# Tuning a helical minibinder against an Xre-family antitoxin

The starting design is a 91-residue minibinder that lays two helices across its target, an Xre-family antitoxin component from Bacillota (possibly one domain of it).

Target: MNKLLMRAEMMKYGDSQKDLATALGISLSRLNLKINGGADFRQAEILFIKDRYKLKPEEIDAIFFDEIVS

Starting binder: SKEEKKKKLKHKIKLLKSLLKFIPDRYKKIVKEYKEKKKELHHHHHHHHHKSKEEIEEEIEEIEEELEDIVQLLAELAVELRRTVRRYKAL

Computed backbone of the complex, before any changes:
């Protein structure tokens, strides 16, 4: 997933990592692991984030399914 | 496919531009909070308050860290936008 874009959306909506972790029902350390690429977001978590930040399908793709263009 | 990659890059560019438009507004709001907290600290010397001086100072430090984080985030977004535009044009 794209860490920069995730951080930017959280900032736009005024969420700390602690705020988002609480909203998802996971620990702060678990969220940090997912954001840093050490674990995947579950489908339900992606859908929750989509609704929380009002993300369009193309924005979900850019954040969670980003592909490096070489 | 080349066309799918180009479409994805176009969407990413639109998102980056949107974020670069809205995050400065959040920065301005936080600067206003910072100024209000600095004023609150100054008034603490002249009046009895519920919050201790140390609590107000801690809040100020947290705001300063947030402001630094936002500046760094905006710089990173600007770099990523330029990088993404170059990739789009190369296709």
């Amino acid at each position: 997933m794209n860490k920069l874009l995730m951080r930017a959306e959280m900032m736009k909506y005024g969420d700390s990592q602690k705020d988002l972790a609480t909203a998802l029902g996971i620990s702060l350390s678990r969220l940090n692991l997912k954001i840093n690429g050490g674990a995947d977001f579950r489908q339900a978590e992606i859908l929750f984030i989509k609704d929380r930040y009002k993300l369009k399908p193309e924005e979900i793709d850019a954040i969670f399914f980003d592909e490096i263009v070489s | 496919s080349k066309e799918e990659k180009k479409k994805k890059l176009k969407h990413k560019i639109k998102l980056l531009k949107s974020l670069l438009k809205f995050i400065p507004d959040r920065y301005k709001k936080i600067v206003k909070e910072y100024k209000e907290k600095k004023k609150e600290l100054h008034h603490h010397h002249h009046h009895h308050h519920h919050k201790s001086k140390e609590e107000i100072e801690e809040e100020i430090e947290e705001i300063e860290e947030e402001l630094e984080d936002i500046v760094q985030l905006l710089a990173e977004l600007a770099v990523e936008l330029r990088r993404t535009v170059r990739r789009y044009k190369a296709l």

On the binder's first helix, L15, L16, L19 and I23 rest on a patch formed by target L5, A8, E9 and M11. From the second helix, I70, L73 and L77 cover target L4, R7, A8 and M11. Salt bridges link binder K8, K12 and E76 to target E67, D66 and R7, respectively.

All structures and binding changes here come from a prediction model, with nothing measured in the lab. Each trial mutates the reference, meaning the best binder so far, and is compared with it.

## 1. D25K and R26M

This pair is predicted to diminish binding sharply. Binder R26 donated a hydrogen bond to the backbone of target M11, whereas methionine only leans on target M11 and K12. Position 25 has no lasting target contact either way, though its charge reverses. These contacts do not settle which mutation is responsible.

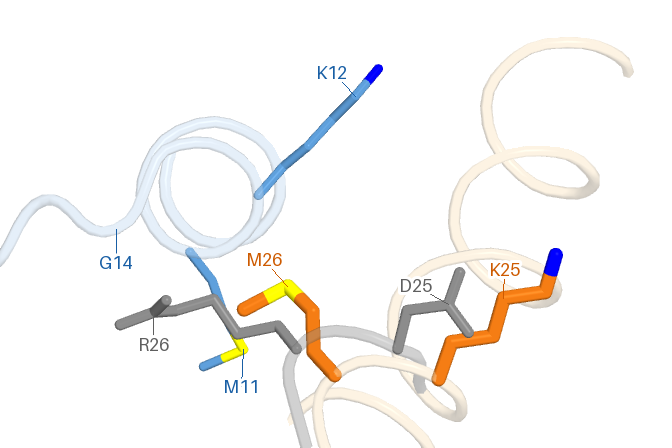
R26M and D25K near target M11, K12 and G14, with old side chains gray, new ones orange and target residues blue. These views use one predicted model apiece and draw its polar contacts as dashes; some don't hold up in repeat predictions, and the text doesn't count them.

## 2. L19M and L77F

The modelled interaction gets much weaker, and the binder cannot be placed reliably. Both leucines touched target A8, one from each helix. Alanine's small side chain lets a partner come close, so a longer methionine or bulkier phenylalanine may spoil that fit.

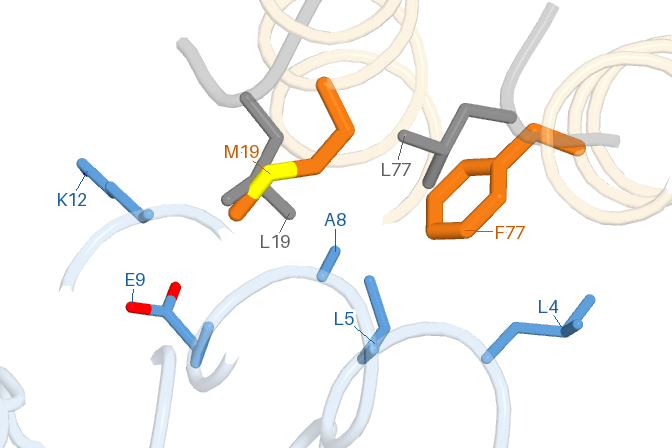
L19M and L77F with target L4, L5, A8, E9 and K12.

## 3. L19I, E80M and R87V

Predicted affinity is far lower. Binder I19 keeps target A8 but loses E9, while binder I23, L73 and L77 all lose A8. Binder M80 adds target N2 and V87 meets target V69, apparently without compensating. Isoleucine branches nearer the backbone than leucine, which could disturb the packing around it.

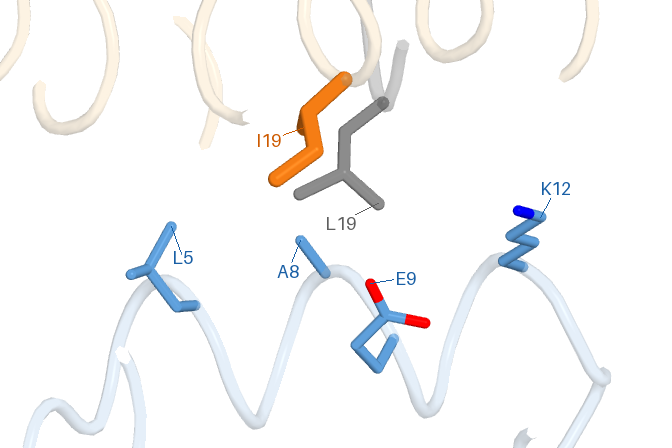
L19I beside target L5, A8, E9 and K12.

## 4. E4R, R26Q and E62Q

The variant outperforms in silico and becomes the reference. Binder Q26 stays against target M11 without arginine's backbone hydrogen bond, so that bond is dispensable here. Binder I23 also gains target K12. Positions 4 and 62 make no steady target contact, although losing their negative charges might suit the site's acidic residues. No one mutation can take the credit.

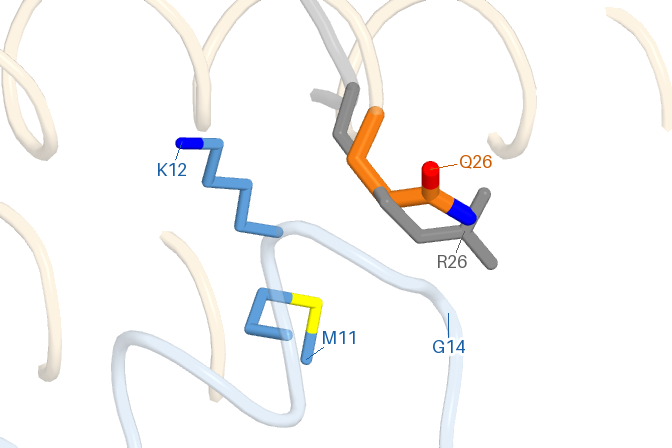
R26Q beside target M11, K12 and G14.

## 5. L16T, F22M and R87M

Predicted affinity is about the same, so the reference stays. Binder T16 only grazes target L5, which leucine contacted firmly, and binder L15 trades target L5 for I63. Binder M22 keeps phenylalanine's contact with target K12, and M87 reaches target I68. Gains and losses may cancel, or these positions may simply be forgiving.

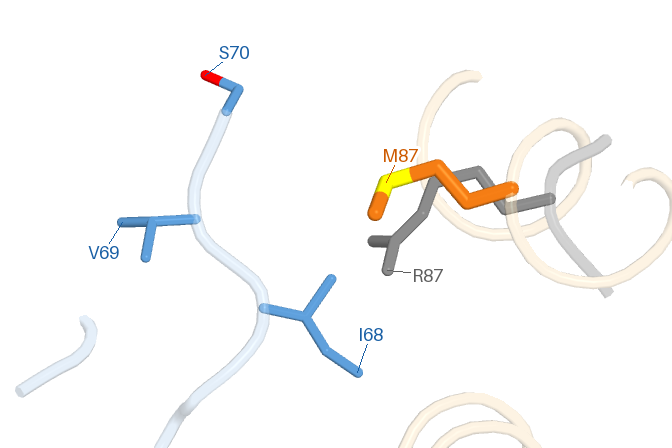
R87M near target I68, V69 and S70.

## 6. S18Y and Q26W

The result is expected to be a much weaker binder, with no dependable docking arrangement. Binder S18 just brushed target K12, and Q26 lay against target M11. Large aromatic rings may crowd this end of the site, although either could be the problem.

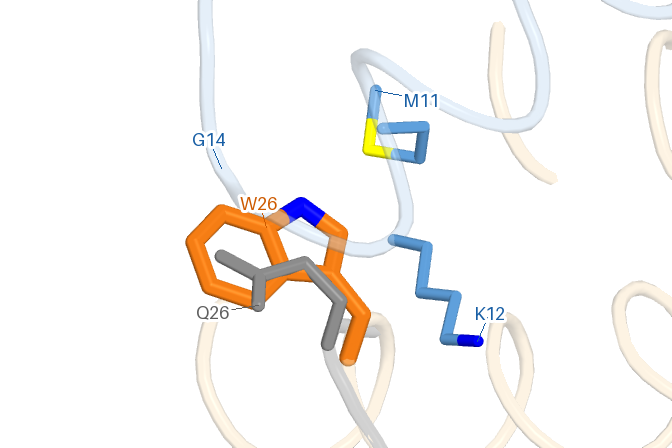
Q26W laid onto the reference's pose, with target M11, K12 and G14.

## 7. L16P and S18T

The pair underperforms badly in silico, leaving the binder's placement uncertain. Proline removes the leucine that met target L5, and it cannot donate the backbone hydrogen bond a helix needs. Since threonine was tolerated at position 16 in trial 5, helix distortion is the likelier explanation, though S18T may contribute.

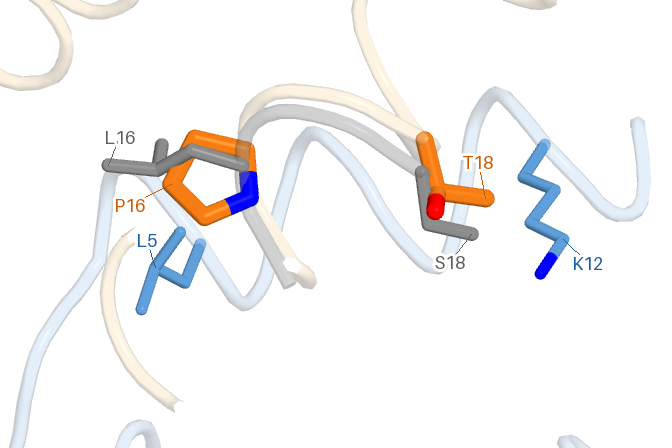
L16P and S18T with target L5 and K12.

## 8. L19R, F22Q and L73Y

Together these are predicted to diminish binding severely, and no convincing complex emerges. Binder L19 and L73 both covered target A8, while F22 met target K12. Putting a charge and a large ring into this nonpolar center plausibly disrupts it.

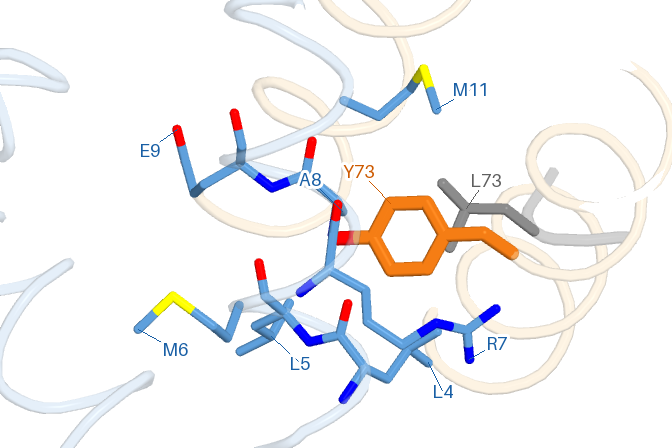
L73Y laid onto the reference's pose, with target residues including L4, R7, A8 and M11.

## 9. H11L, K12R and Q26L

The modelled interaction gets weaker. Binder K12 touched the target only lightly in the reference, while arginine forms a salt bridge with target D66 and contacts L5 and A62. Binder L11 and L26 keep target E58 and M11, respectively. However, binder L16 loses target L5, and L19 loses target E9 and K12, which may outweigh the gains.

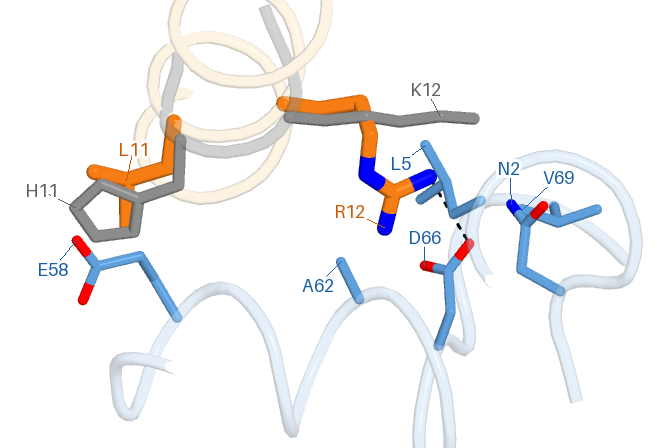
K12R and H11L with target residues including L5, E58, A62 and D66.

## 10. S18A and E76Q

Predicted affinity is much lower, and the binder finds no trustworthy position. Binder E76 lay against target L4 and paired with target R7. Glutamine has a similar shape but no charge, so it cannot make that salt bridge. This is the likelier cause, since S18 had little contact to lose, but it is not tested alone.

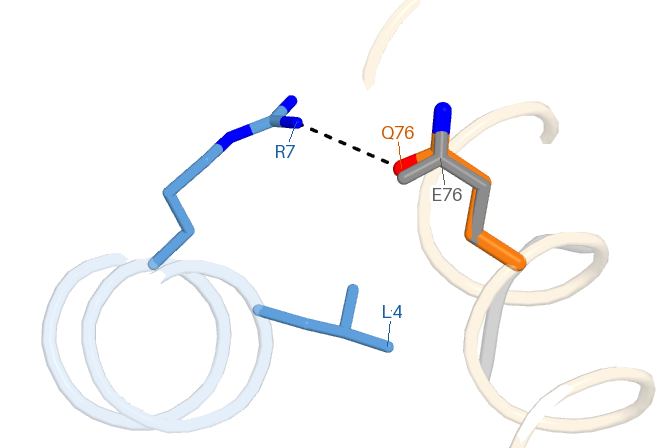
E76Q beside target L4 and R7.

## 11. S18T, Q26K and A75K

This combination underperforms in silico. Binder K26 only skims target M11, K12 and G14, giving up glutamine's firmer contact with M11, and binder L19 loses target E9 and K12. Neither T18 nor K75 on the binder engages the target steadily. Looser packing along the first helix may explain the decline.

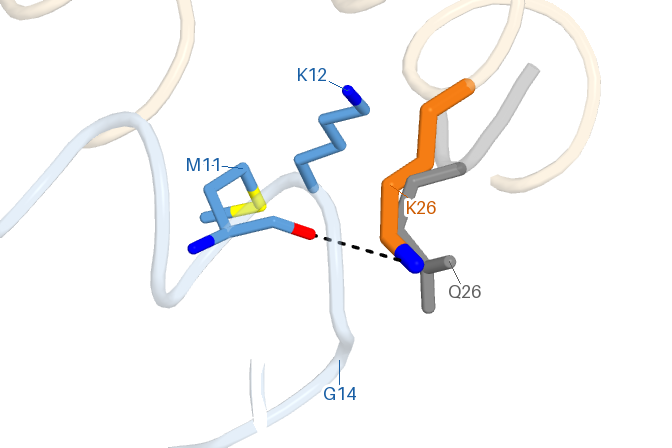
Q26K near target M11, K12 and G14.

## 12. L15M, L19M and Q26N

The variant is expected to be a far weaker binder, and its docking is unresolved. Flexible methionines replace the leucines over target L5 and A8, and the shorter asparagine may struggle to reach target M11. L19M recurs from trial 2, which casts suspicion on it without isolating it.

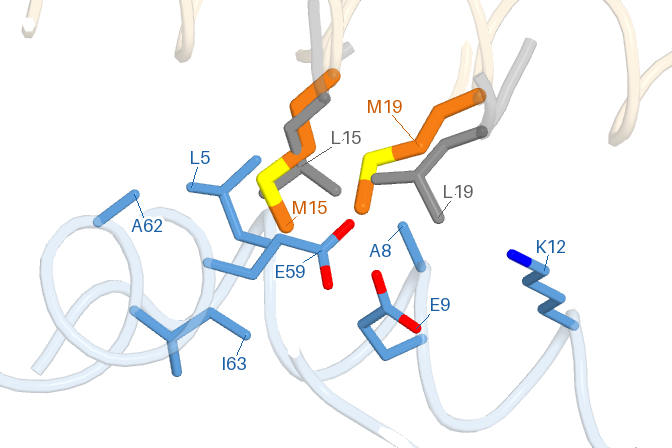
L15M and L19M with target residues including L5, A8, E9 and E59.

## 13. L19M and I23E

The modelled interaction gets far weaker, with no credible bound arrangement. Binder I23 sat against target A8, M11 and K12. Glutamate could in principle pair with that lysine, but burying its charge against alanine and methionine would be costly. L19M again shares the suspicion.

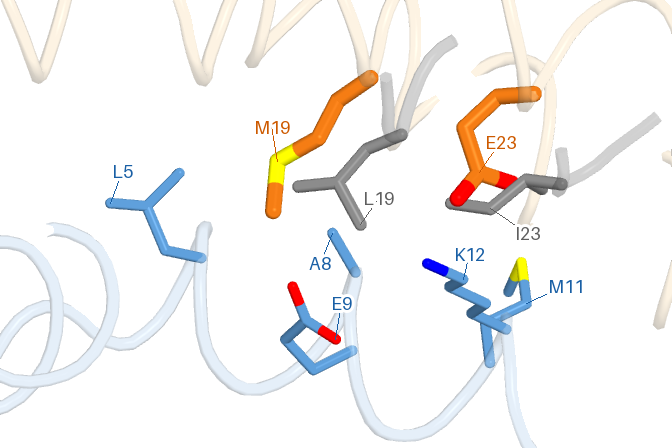
L19M and I23E with target L5, A8, E9, M11 and K12.

## 14. L15F and L19I

These mutations are predicted to diminish binding greatly. Binder F15 spreads beyond target L5 and E59 to E9, A62 and I63. Yet binder I19 retains only target A8, and binder I23 and L77 lose A8. That echoes trial 3, suggesting that isoleucine at 19 unsettles both helices.

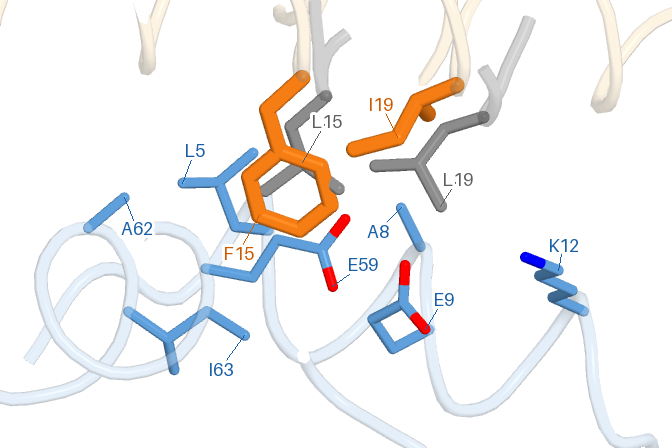
L15F and L19I with target residues including L5, A8, E9, A62 and I63.

## 15. K12E, L19F and I23L

The design underperforms by a wide margin in silico. Binder E12 hydrogen-bonds to target N2 but brings negative charge close to target D66. Binder F19 adds target L5, while L23 keeps only target M11. Despite new hydrogen bonds from binder K8 and Q26 to the target backbone, repulsion and a poorer central fit may dominate.

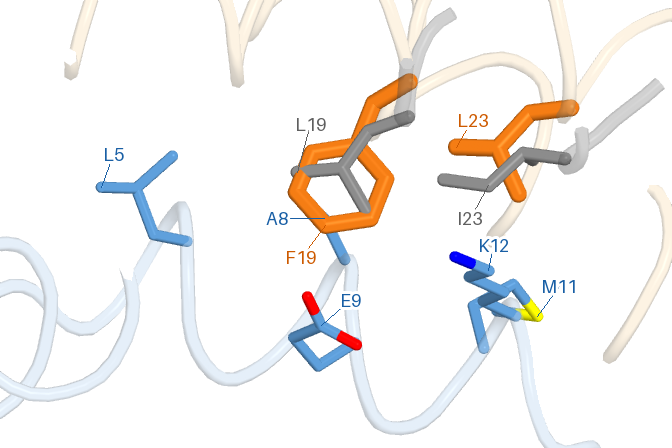
L19F and I23L with target L5, A8, E9, M11 and K12.

## 16. K12E and I23W

Predicted affinity is again far lower. Binder E12 still faces the like charge of target D66. Binder W23 touches target M11 and K12 but misses A8, while binder L19 loses target E9 and K12, and I70 loses target M11. The bulky ring may be wedging its neighbors away.

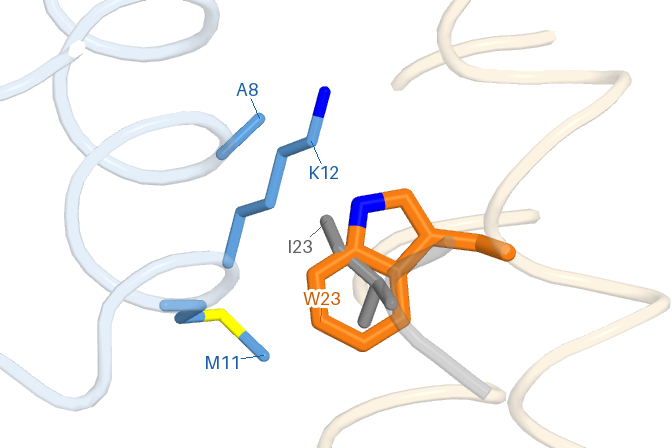
I23W beside target A8, M11 and K12.

## 17. K8R and F22A

This pair is predicted to boost binding and becomes the reference. Binder K8 formed salt bridges with target D61 and E67; arginine keeps D61 and rests against target V69. Binder A22 still meets target K12, so no ring is needed there. The V69 contact or alanine's strong helix preference might help, but their effects cannot be separated.

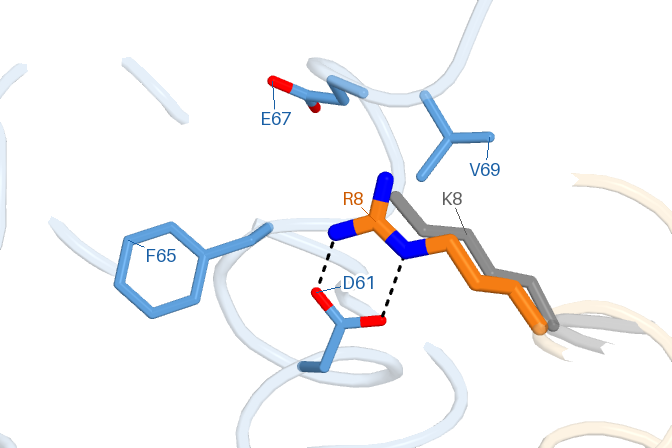
K8R with target D61, F65, E67 and V69.

## 18. K5M, R8K and A78K

The modelled interaction is essentially unchanged, and the reference stays. Restoring binder K8 preserves the salt bridge with target D61 but drops the V69 contact. Binder M5 picks up target I68, while K78 has no steady partner. Either positive residue seems workable at position 8, though M5 could be masking a loss.

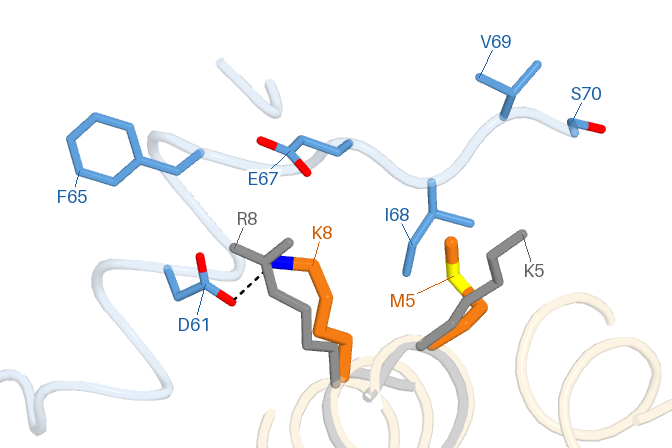
R8K and K5M with target residues including D61, I68 and V69.

## 19. K5S, E76R and L77Y

The variant is expected to be a much weaker binder, and it shifts on the target. Binder R76 loses the salt bridge with target R7, which pairs with binder D69 instead. Binder Y77 only grazes target L4, A8 and M11, and S5 makes no steady contact. Binder R8, H11 and L15 lose target D61, E58 and L5, respectively. Charge reversal and added bulk plausibly displace the binder.

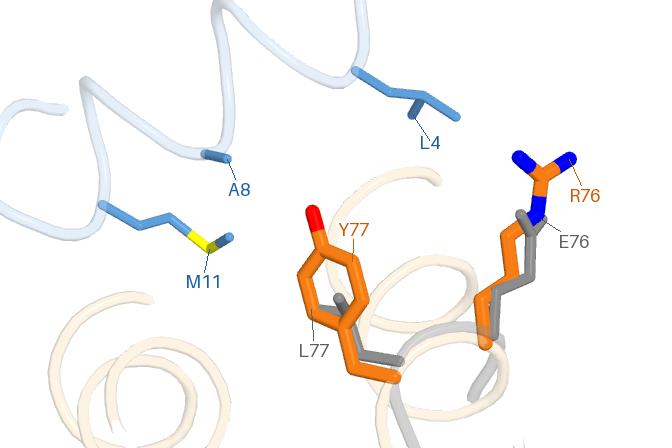
L77Y and E76R with target L4, A8 and M11, showing the old binder laid onto the new pose.

## The final design

The best design comes from trial 17 and carries E4R, K8R, F22A, R26Q and E62Q. It outperforms the start in silico, and its interface is predicted with confidence.

Final binder: SKERKKKRLKHKIKLLKSLLKAIPDQYKKIVKEYKEKKKELHHHHHHHHHKSKEEIEEEIEQIEEELEDIVQLLAELAVELRRTVRRYKAL

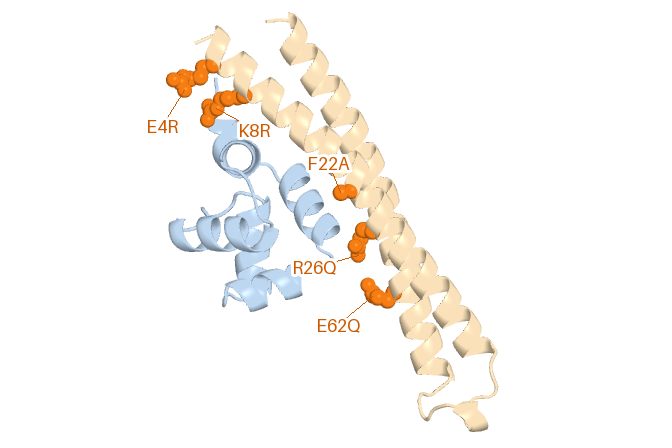
The final complex, with the target pale blue, the binder pale orange and side chains that differ from the start as orange spheres.

## What this target wants

The predictions favor a snug aliphatic core over target L4, L5, A8 and M11, supplied by binder L15, L19, I23, I70, L73 and L77. Leucine at 19 has the most support: every variant replacing it fares far worse, although each carries other mutations too.

Around that core, they favor a negative residue at binder position 76 for target R7, and positive ones at 8 and 12 for target D61 and D66. Alanine suffices at binder position 22, and glutamine at 26 suits target M11.

They argue against charges or bulky rings in the core, proline within the first helix, and like charges facing each other. In these models, extra contacts at the edge do not rescue a design that loosens its hold around target A8.